Target, a ChrR-like cupin domain-containing protein from Streptomyces: MLAGFEVSHVDQAPQQQVTDGIAVTMLREGDDNSALSAMLIEFAPGAVFGKEIHERQEILFVLEGEFHDGERVHPAGTLITAQEGSTHWPQSQTGCRLLVLYPHGATR

Starting nanobody, numbered sequentially along the chain: QVQLVETGGGLVQPGGSLRLSCTASGFTFSDSIMHWVRQAPGKGLEWLSGISKDGSEKFYADSVKGRFTISRDNAKNTLYLQMNSLQPDDTAVYFCAKGLSSIIVLVRGYWGQGTQVTVSS

Predicted complex (target, then binder):
Amino acid sequence: MLAGFEVSHVDQAPQQQVTDGIAVTMLREGDDNSALSAMLIEFAPGAVFGKEIHERQEILFVLEGEFHDGERVHPAGTLITAQEGSTHWPQSQTGCRLLVLYPHGATR
Amino acid sequence: QVQLVETGGGLVQPGGSLRLSCTASGFTFSDSIMHWVRQAPGKGLEWLSGISKDGSEKFYADSVKGRFTISRDNAKNTLYLQMNSLQPDDTAVYFCAKGLSSIIVLVRGYWGQGTQVTVSS
Repeated sequence: MLAGFEVSHVDQAPQQQVTDGIAVTMLREGDDNSALSAMLIEFAPGAVFGKEIHERQEILFVLEGEFHDGERVHPAGTLITAQEGSTHWPQSQTGCRLLVLYPHGATR
Repeated sequence: QVQLVETGGGLVQPGGSLRLSCTASGFTFSDSIMHWVRQAPGKGLEWLSGISKDGSEKFYADSVKGRFTISRDNAKNTLYLQMNSLQPDDTAVYFCAKGLSSIIVLVRGYWGQGTQVTVSS
């Protein structure tokens, strides 16, 4: 392992089912040295989550499938930056895999 | 240390009401989105409700919309859940929670120890 490098792989990272059709795999836990949290969020086809509000900035990249934010459908390759306090209705008819980053972590 | 302490649970008959309270310490309460989460016996976690930092926006799961009301008092570092029209299916341990979003709070939130609500005749 190179000095100063951290490595995580989705196949070995802990996964938790949030609700029917939505799972989270934690790739990096934020800490005192770096607040960045990173995770994979997966929606099964047809999955819908209720309205969501963001405590801190969230950066979302669509890795596979299509992500519906409640107004628009976003194909793979899309980067979304959601500001603190923003809301959406996340869902996916096709299913999708999302890289989700919280650059600043939780409020203190 | 983030500390959340839930109170106000108990035994209630179907159709009854309870008001839950959660006292927060160890973080800036007014800068945090807060949530209520429950776990029924033998079931997974269920997100119920969330509230914006200043209390102006409130969100509810469909299962409780119209019956439950979330509120907060930032001067008292306290979160509330008013529960009306309680039914046996509402029997669960209820947790006050702090987390980045409704999805993330279920996997990487800070929760209290919970307060038991039992709805039974």

All structures and binding outcomes here were predicted by a computer model, and none was measured.

## Variant 1: Glu57→Lys

Grafting Glu57→Lys onto the starting nanobody loosened its predicted grip on the target. In CDR2, Glu57 had only grazed target Ile53 and Gly85. Lysine hydrogen-bonded to the Gly85 backbone, and CDR3 gained packing against target Ala106 and Thr107. These gains did not explain the decline, and the starting design remained the current lead.

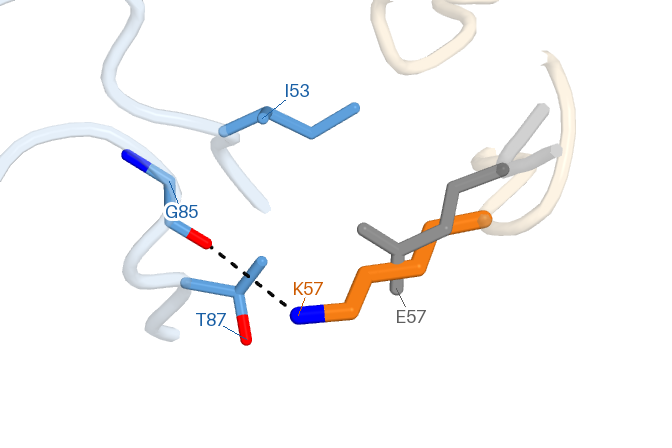
Glu57→Lys beside target Ile53, Gly85 and Thr87, with the old side chain in gray, the new one in orange and target residues in blue. Only one of the repeated predictions is pictured each time, with dashes for its possible hydrogen bonds; the description keeps to bonds found in a majority of the models.

## Variant 2: Leu106→Val

Per the model, binding after Leu106→Val moved downward relative to the current lead. Both residues at this CDR3 position packed against target Val18 and made a backbone hydrogen bond to target Gln16, and binder Trp47 even gained contact with target Phe49. The shorter, beta-branched valine may have fitted less well, though the contacts showed no clear cause.

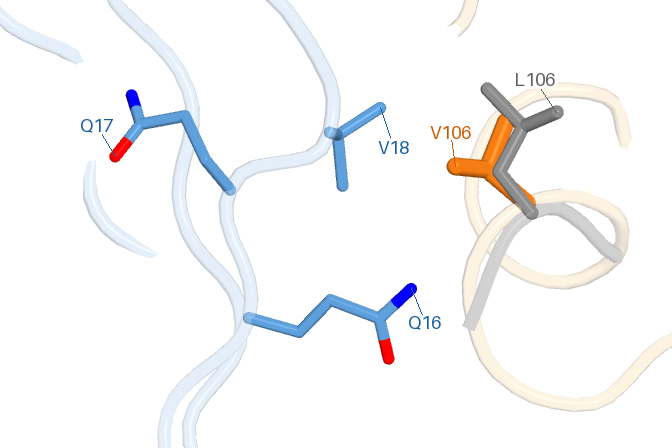
Leu106→Val with target Gln16, Gln17 and Val18.

## Variant 3: Val107→Glu

With Val107→Glu in place, the binder was predicted to fall far short of the current lead. Val107, in CDR3, had rested against the target's strand residues Gln16 and Val24, whereas the glutamate variant could not be placed reliably. A plausible reason was the cost of stripping water from a carboxylate where a compact, nonpolar side chain had fitted.

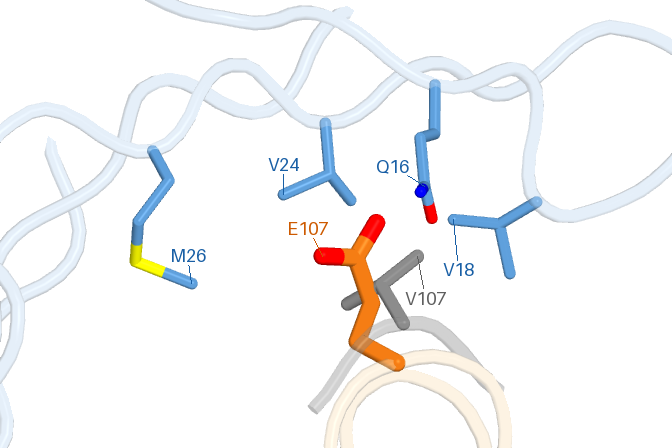
Val107→Glu with target Gln16, Val18, Val24 and Met26.

## Variant 4: Lys53→Tyr

Putting Lys53→Tyr into the current lead greatly weakened its modelled grip. This CDR2 lysine had packed against target Glu84, formed a salt bridge with it and hydrogen-bonded to the backbone of target Glu55. With tyrosine, no dependable binding arrangement emerged. Losing the positive charge beside this acidic stretch was the likely problem.

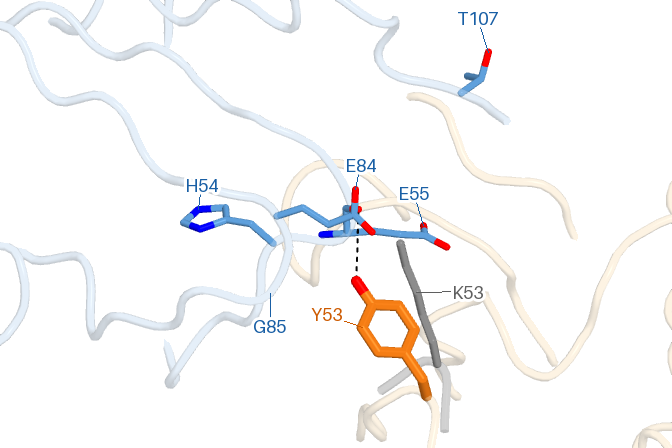
Lys53→Tyr with target His54, Glu55, Glu84, Gly85 and Thr107.

## Variant 5: Lys53→Ser

Computed binding after Lys53→Ser dropped far below that of the current lead. Serine had neither the reach nor the charge to reproduce lysine's salt bridge to target Glu84, and the model was unsure where the binder sat. Since a small replacement suffered as a large one had, the missing lysine chemistry seemed a better explanation than crowding.

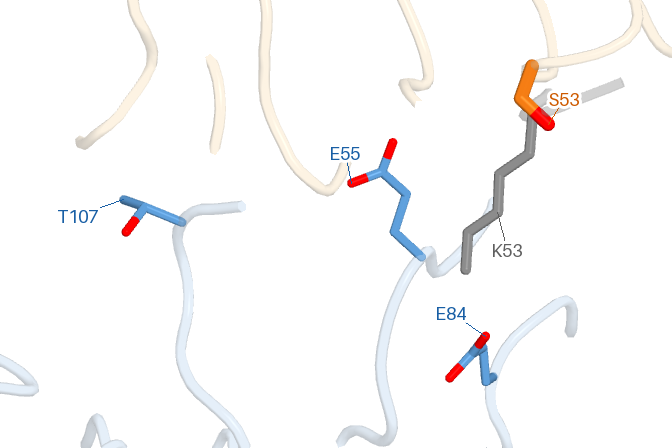
Lys53→Ser with target Glu55, Glu84 and Thr107.

## Variant 6: Val107→Met

Carrying Val107→Met, the binder underperformed the current lead in the prediction. The complex was too uncertain to show whether methionine kept valine's contacts with target Gln16 and Val24. The penalty was milder than with glutamate, suggesting that nonpolar character helped here but that valine's compact shape mattered too.

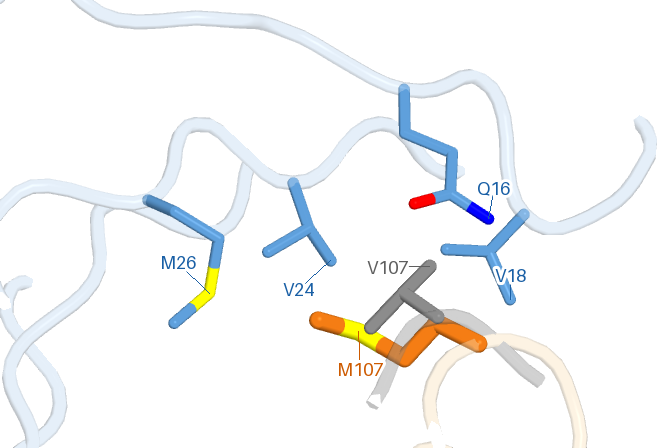
Val107→Met with target Gln16, Val18, Val24 and Met26.

## Variant 7: Ile33→Lys

Introducing Ile33→Lys sharply loosened the current lead's predicted hold. In CDR1, Ile33 had lain against target Ile53, His54 and Glu55, with its backbone hydrogen-bonded to Glu55. The lysine variant had no well-defined placement. Although a nearby glutamate might seem to invite a positive charge, this spot probably needed nonpolar packing more.

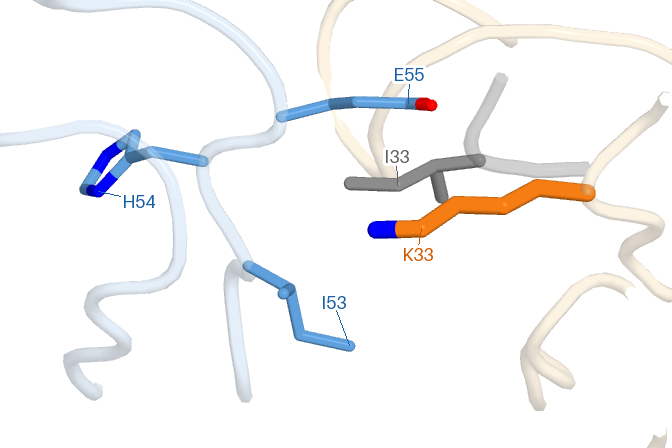
Ile33→Lys with target Ile53, His54 and Glu55.

## Variant 8: Ser101→Gly

According to the model, Ser101→Gly moved binding down from the current lead. Ser101, in CDR3, had both touched and hydrogen-bonded to target Glu52, and the glycine variant gave no trustworthy complex. Removing the side chain may have cost that polar contact while also making the loop floppier.

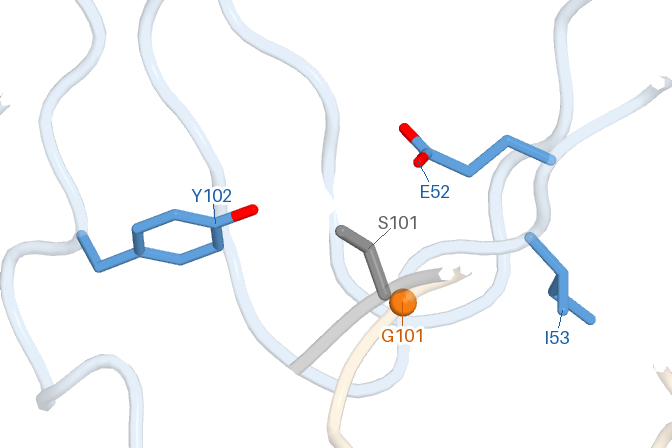
Ser101→Gly with target Glu52, Ile53 and Tyr102.

## Variant 9: Ile33→Val

With Ile33→Val in place, the binder was predicted to outperform the current lead. Valine kept the packing against target Ile53 and Glu55 and the backbone hydrogen bond to Glu55, but gave up contact with target His54. Elsewhere, binder Arg108 gained a hydrogen bond to target Gln16.

Trimming one carbon while staying nonpolar and beta-branched may have let the surfaces settle together more comfortably. This design became the current lead, and Val33 was carried forward.

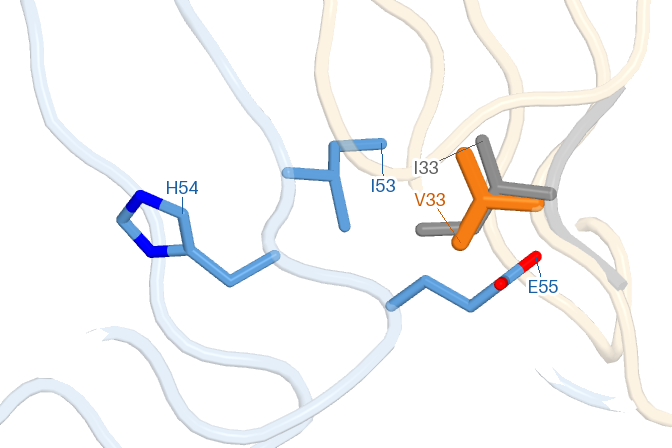
Ile33→Val with target Ile53, His54 and Glu55.

## Variant 10: Phe59→Tyr

Grafting Phe59→Tyr onto the new lead severely weakened its computed grip. The CDR2 phenylalanine had nestled against target Lys51, Ile53 and Thr87, but with tyrosine the model could not settle on a binding mode. The only addition was a hydroxyl, which perhaps lacked either room or a hydrogen-bonding partner.

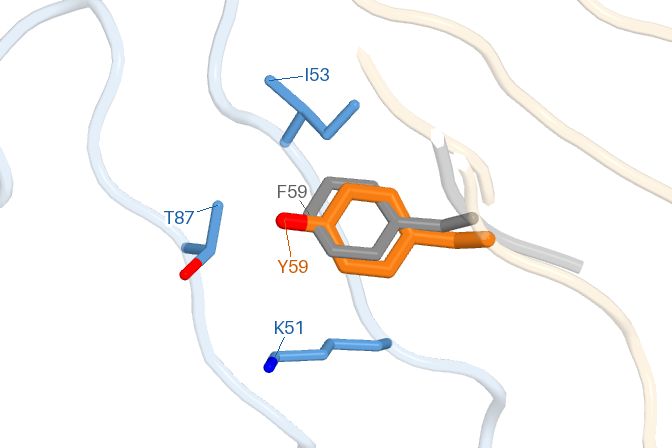
Phe59→Tyr with target Lys51, Ile53 and Thr87.

## Variant 11: Leu100→Phe

Modelled binding after Leu100→Phe fell steeply relative to the current lead. Leu100, in CDR3, had packed against target Arg56, Tyr102, Gly105 and Ala106. Phenylalanine kept the backbone-to-backbone hydrogen bond with target Glu55, but traded the Tyr102 contact for packing against target Glu55 and Thr107.

Other CDR3 residues gained contacts, while in CDR1, Thr28 lost its hydrogen bond to the backbone of target Arg108 and Asp31 lost its backbone hydrogen bond to target Thr107. The bulky ring may have disturbed how that end of the target met CDR1.

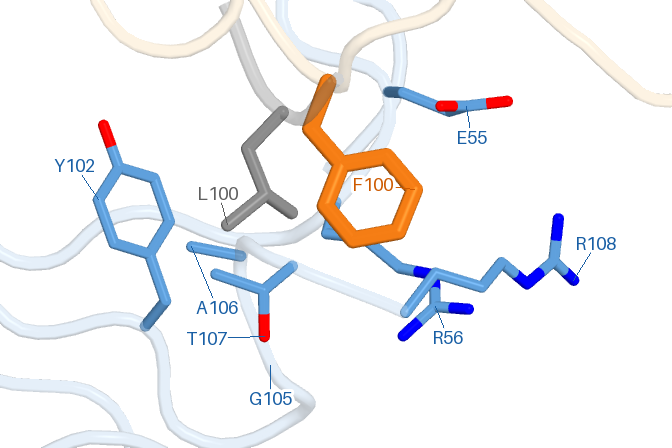
Leu100→Phe with target Glu55, Arg56, Tyr102 and Gly105 through Arg108.

## Variant 12: Gly99→Asn

With Gly99→Asn, the binder was expected to trail the current lead by a wide margin. This CDR3 glycine had only brushed target Glu55, yet replacing it left the binder's position unresolved. Direct contacts explained little, though the loop may have needed glycine's small size or its unusual backbone angles.

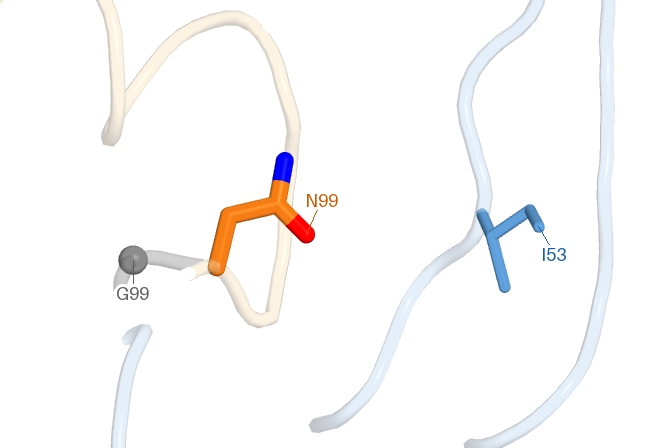
Gly99→Asn with target Ile53.

## Variant 13: Val33→Phe

Adding Val33→Phe to the current lead loosened its predicted grip. Phenylalanine still met target Ile53 and Glu55 and also reached Gly85, but valine's backbone hydrogen bond to Glu55 disappeared. So did the bond from binder Lys53 to the Glu55 backbone, although binder Ser101 and Ser102 gained contacts. The larger ring probably pushed the binder out of its best alignment with Glu55.

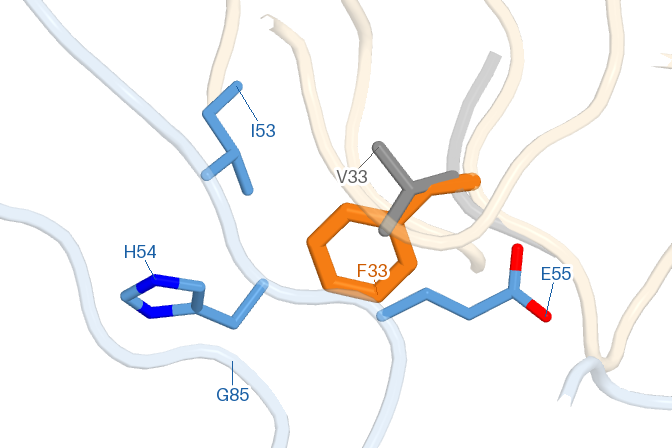
Val33→Phe with target Ile53, His54, Glu55 and Gly85.

## Variant 14: Lys53→Tyr with Val33

Per the model, Lys53→Tyr on the Val33 background sent binding far below the current lead. Lysine had still been linking the target's Glu84 side chain and Glu55 backbone, and tyrosine again yielded no reliable complex. Val33 evidently did not make those interactions dispensable.

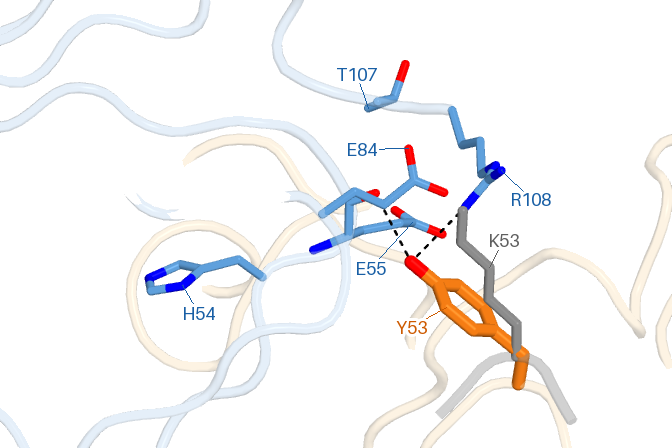
Lys53→Tyr with target His54, Glu55, Glu84, Thr107 and Arg108.

## Variant 15: Arg108→Trp

With Arg108→Trp in CDR3, the binder was predicted to underperform the current lead. Arginine had formed a salt bridge with target Glu29, hydrogen-bonded to target Gln16 and leaned against target Met26. Tryptophan spread over target Pro14, Gln16, Val24 and Met26 but made neither polar interaction. The broader packing apparently did not repay their loss.

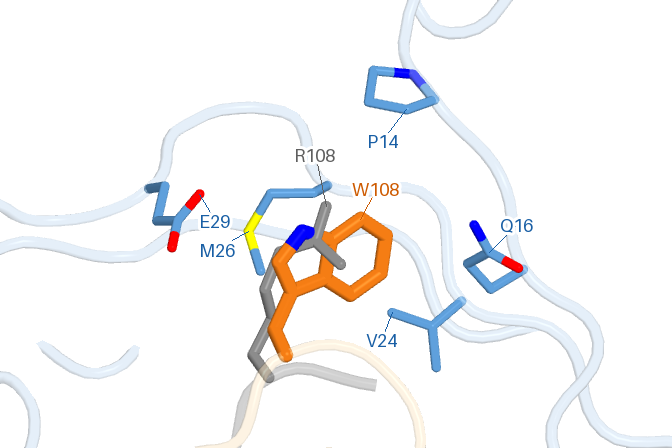
Binder Arg108→Trp with target Pro14, Gln16, Val24, Met26 and Glu29.

## Variant 16: Ser102→Gly

Grafting Ser102→Gly onto the current lead improved its modelled grip. This CDR3 serine had packed against target Phe49 and Glu52 and hydrogen-bonded to the backbone of target Lys51. Glycine retained only the hydrogen bond from its own backbone to Glu52.

The contacts alone did not account for the gain, but glycine may have relieved crowding or backbone strain in the loop. The design with Val33 and Gly102 became the current lead.

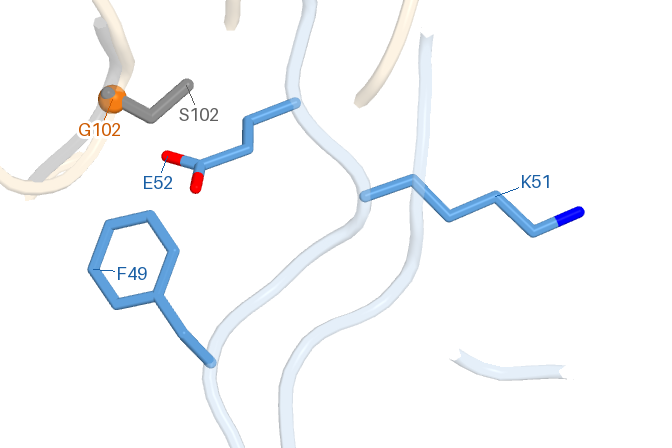
Ser102→Gly with target Phe49, Lys51 and Glu52.

## Variant 17: Leu100→Met

Predicted binding after Leu100→Met moved downward from the current lead. Methionine preserved leucine's backbone hydrogen bond to target Glu55 and its packing against target Arg56, Tyr102 and Ala106, and added packing against Glu55. No lost contact explained the result. Together with the phenylalanine variant, it suggested that leucine's branched shape fitted better than a flexible chain or a ring.

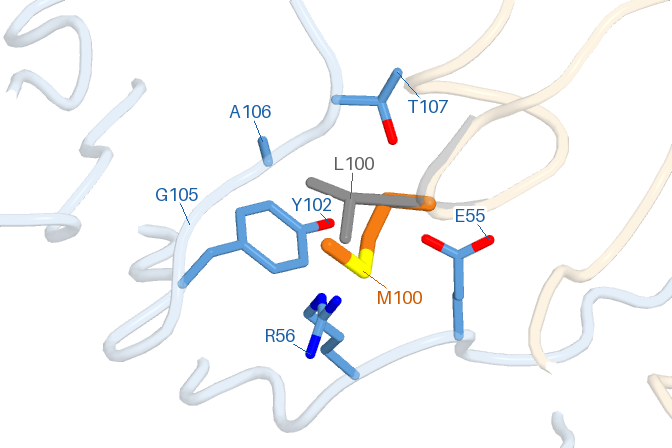
Leu100→Met with target Glu55, Arg56, Tyr102 and Gly105 through Thr107.

## Variant 18: Lys53→Tyr with Val33 and Gly102

With Lys53→Tyr on this background, the binder fell far behind the current lead in computed binding. This time the complex could be interpreted, and tyrosine made no consistent contact with the target. Lysine's salt bridge to target Glu84 and hydrogen bond to target Glu55 were gone, and new packing between binder Tyr110 and target Thr107 apparently could not compensate.

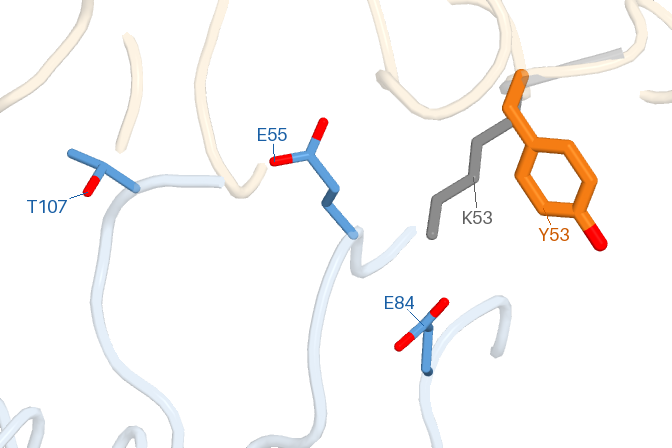
Lys53→Tyr with target Glu55, Glu84 and Thr107.

## What the predictions favored

The best design was variant 16, which combined Ile33→Val and Ser102→Gly. It had a confidently modelled interface and was predicted to bind far better than the starting nanobody.

Its sequence: QVQLVETGGGLVQPGGSLRLSCTASGFTFSDSVMHWVRQAPGKGLEWLSGISKDGSEKFYADSVKGRFTISRDNAKNTLYLQMNSLQPDDTAVYFCAKGLSGIIVLVRGYWGQGTQVTVSS

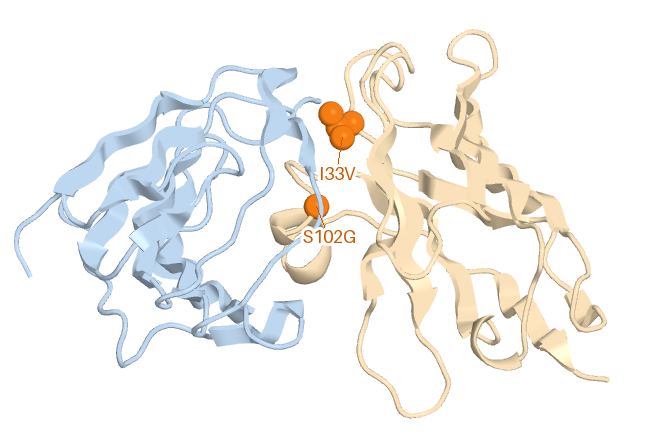
The whole final complex, with the target in pale blue, the binder in pale orange and the Ile33→Val and Ser102→Gly positions as orange spheres.

The predictions favored long, positively charged side chains placed to pair with the target's glutamates: binder Lys53 with Glu84, and binder Arg108 with Glu29. Binder Lys98 paired with target Glu55 as well, though it was never varied. The target's Glu52 to Glu55 stretch was also held by hydrogen bonds from binder Ser101 and the backbones of Val33, Leu100, Gly102 and Ile103.

Around those polar contacts, the model preferred closely sized nonpolar residues on the binder: valine at 33 and 107, phenylalanine at 59, and leucine at 100 and 106. Glycine was favored at 99 and 102, but serine at 101. On these predictions, the changes to avoid were removing the salt bridges, putting a charge at 33 or 107, adding a hydroxyl at 59, and enlarging side chains that already fitted, even when that brought new contacts.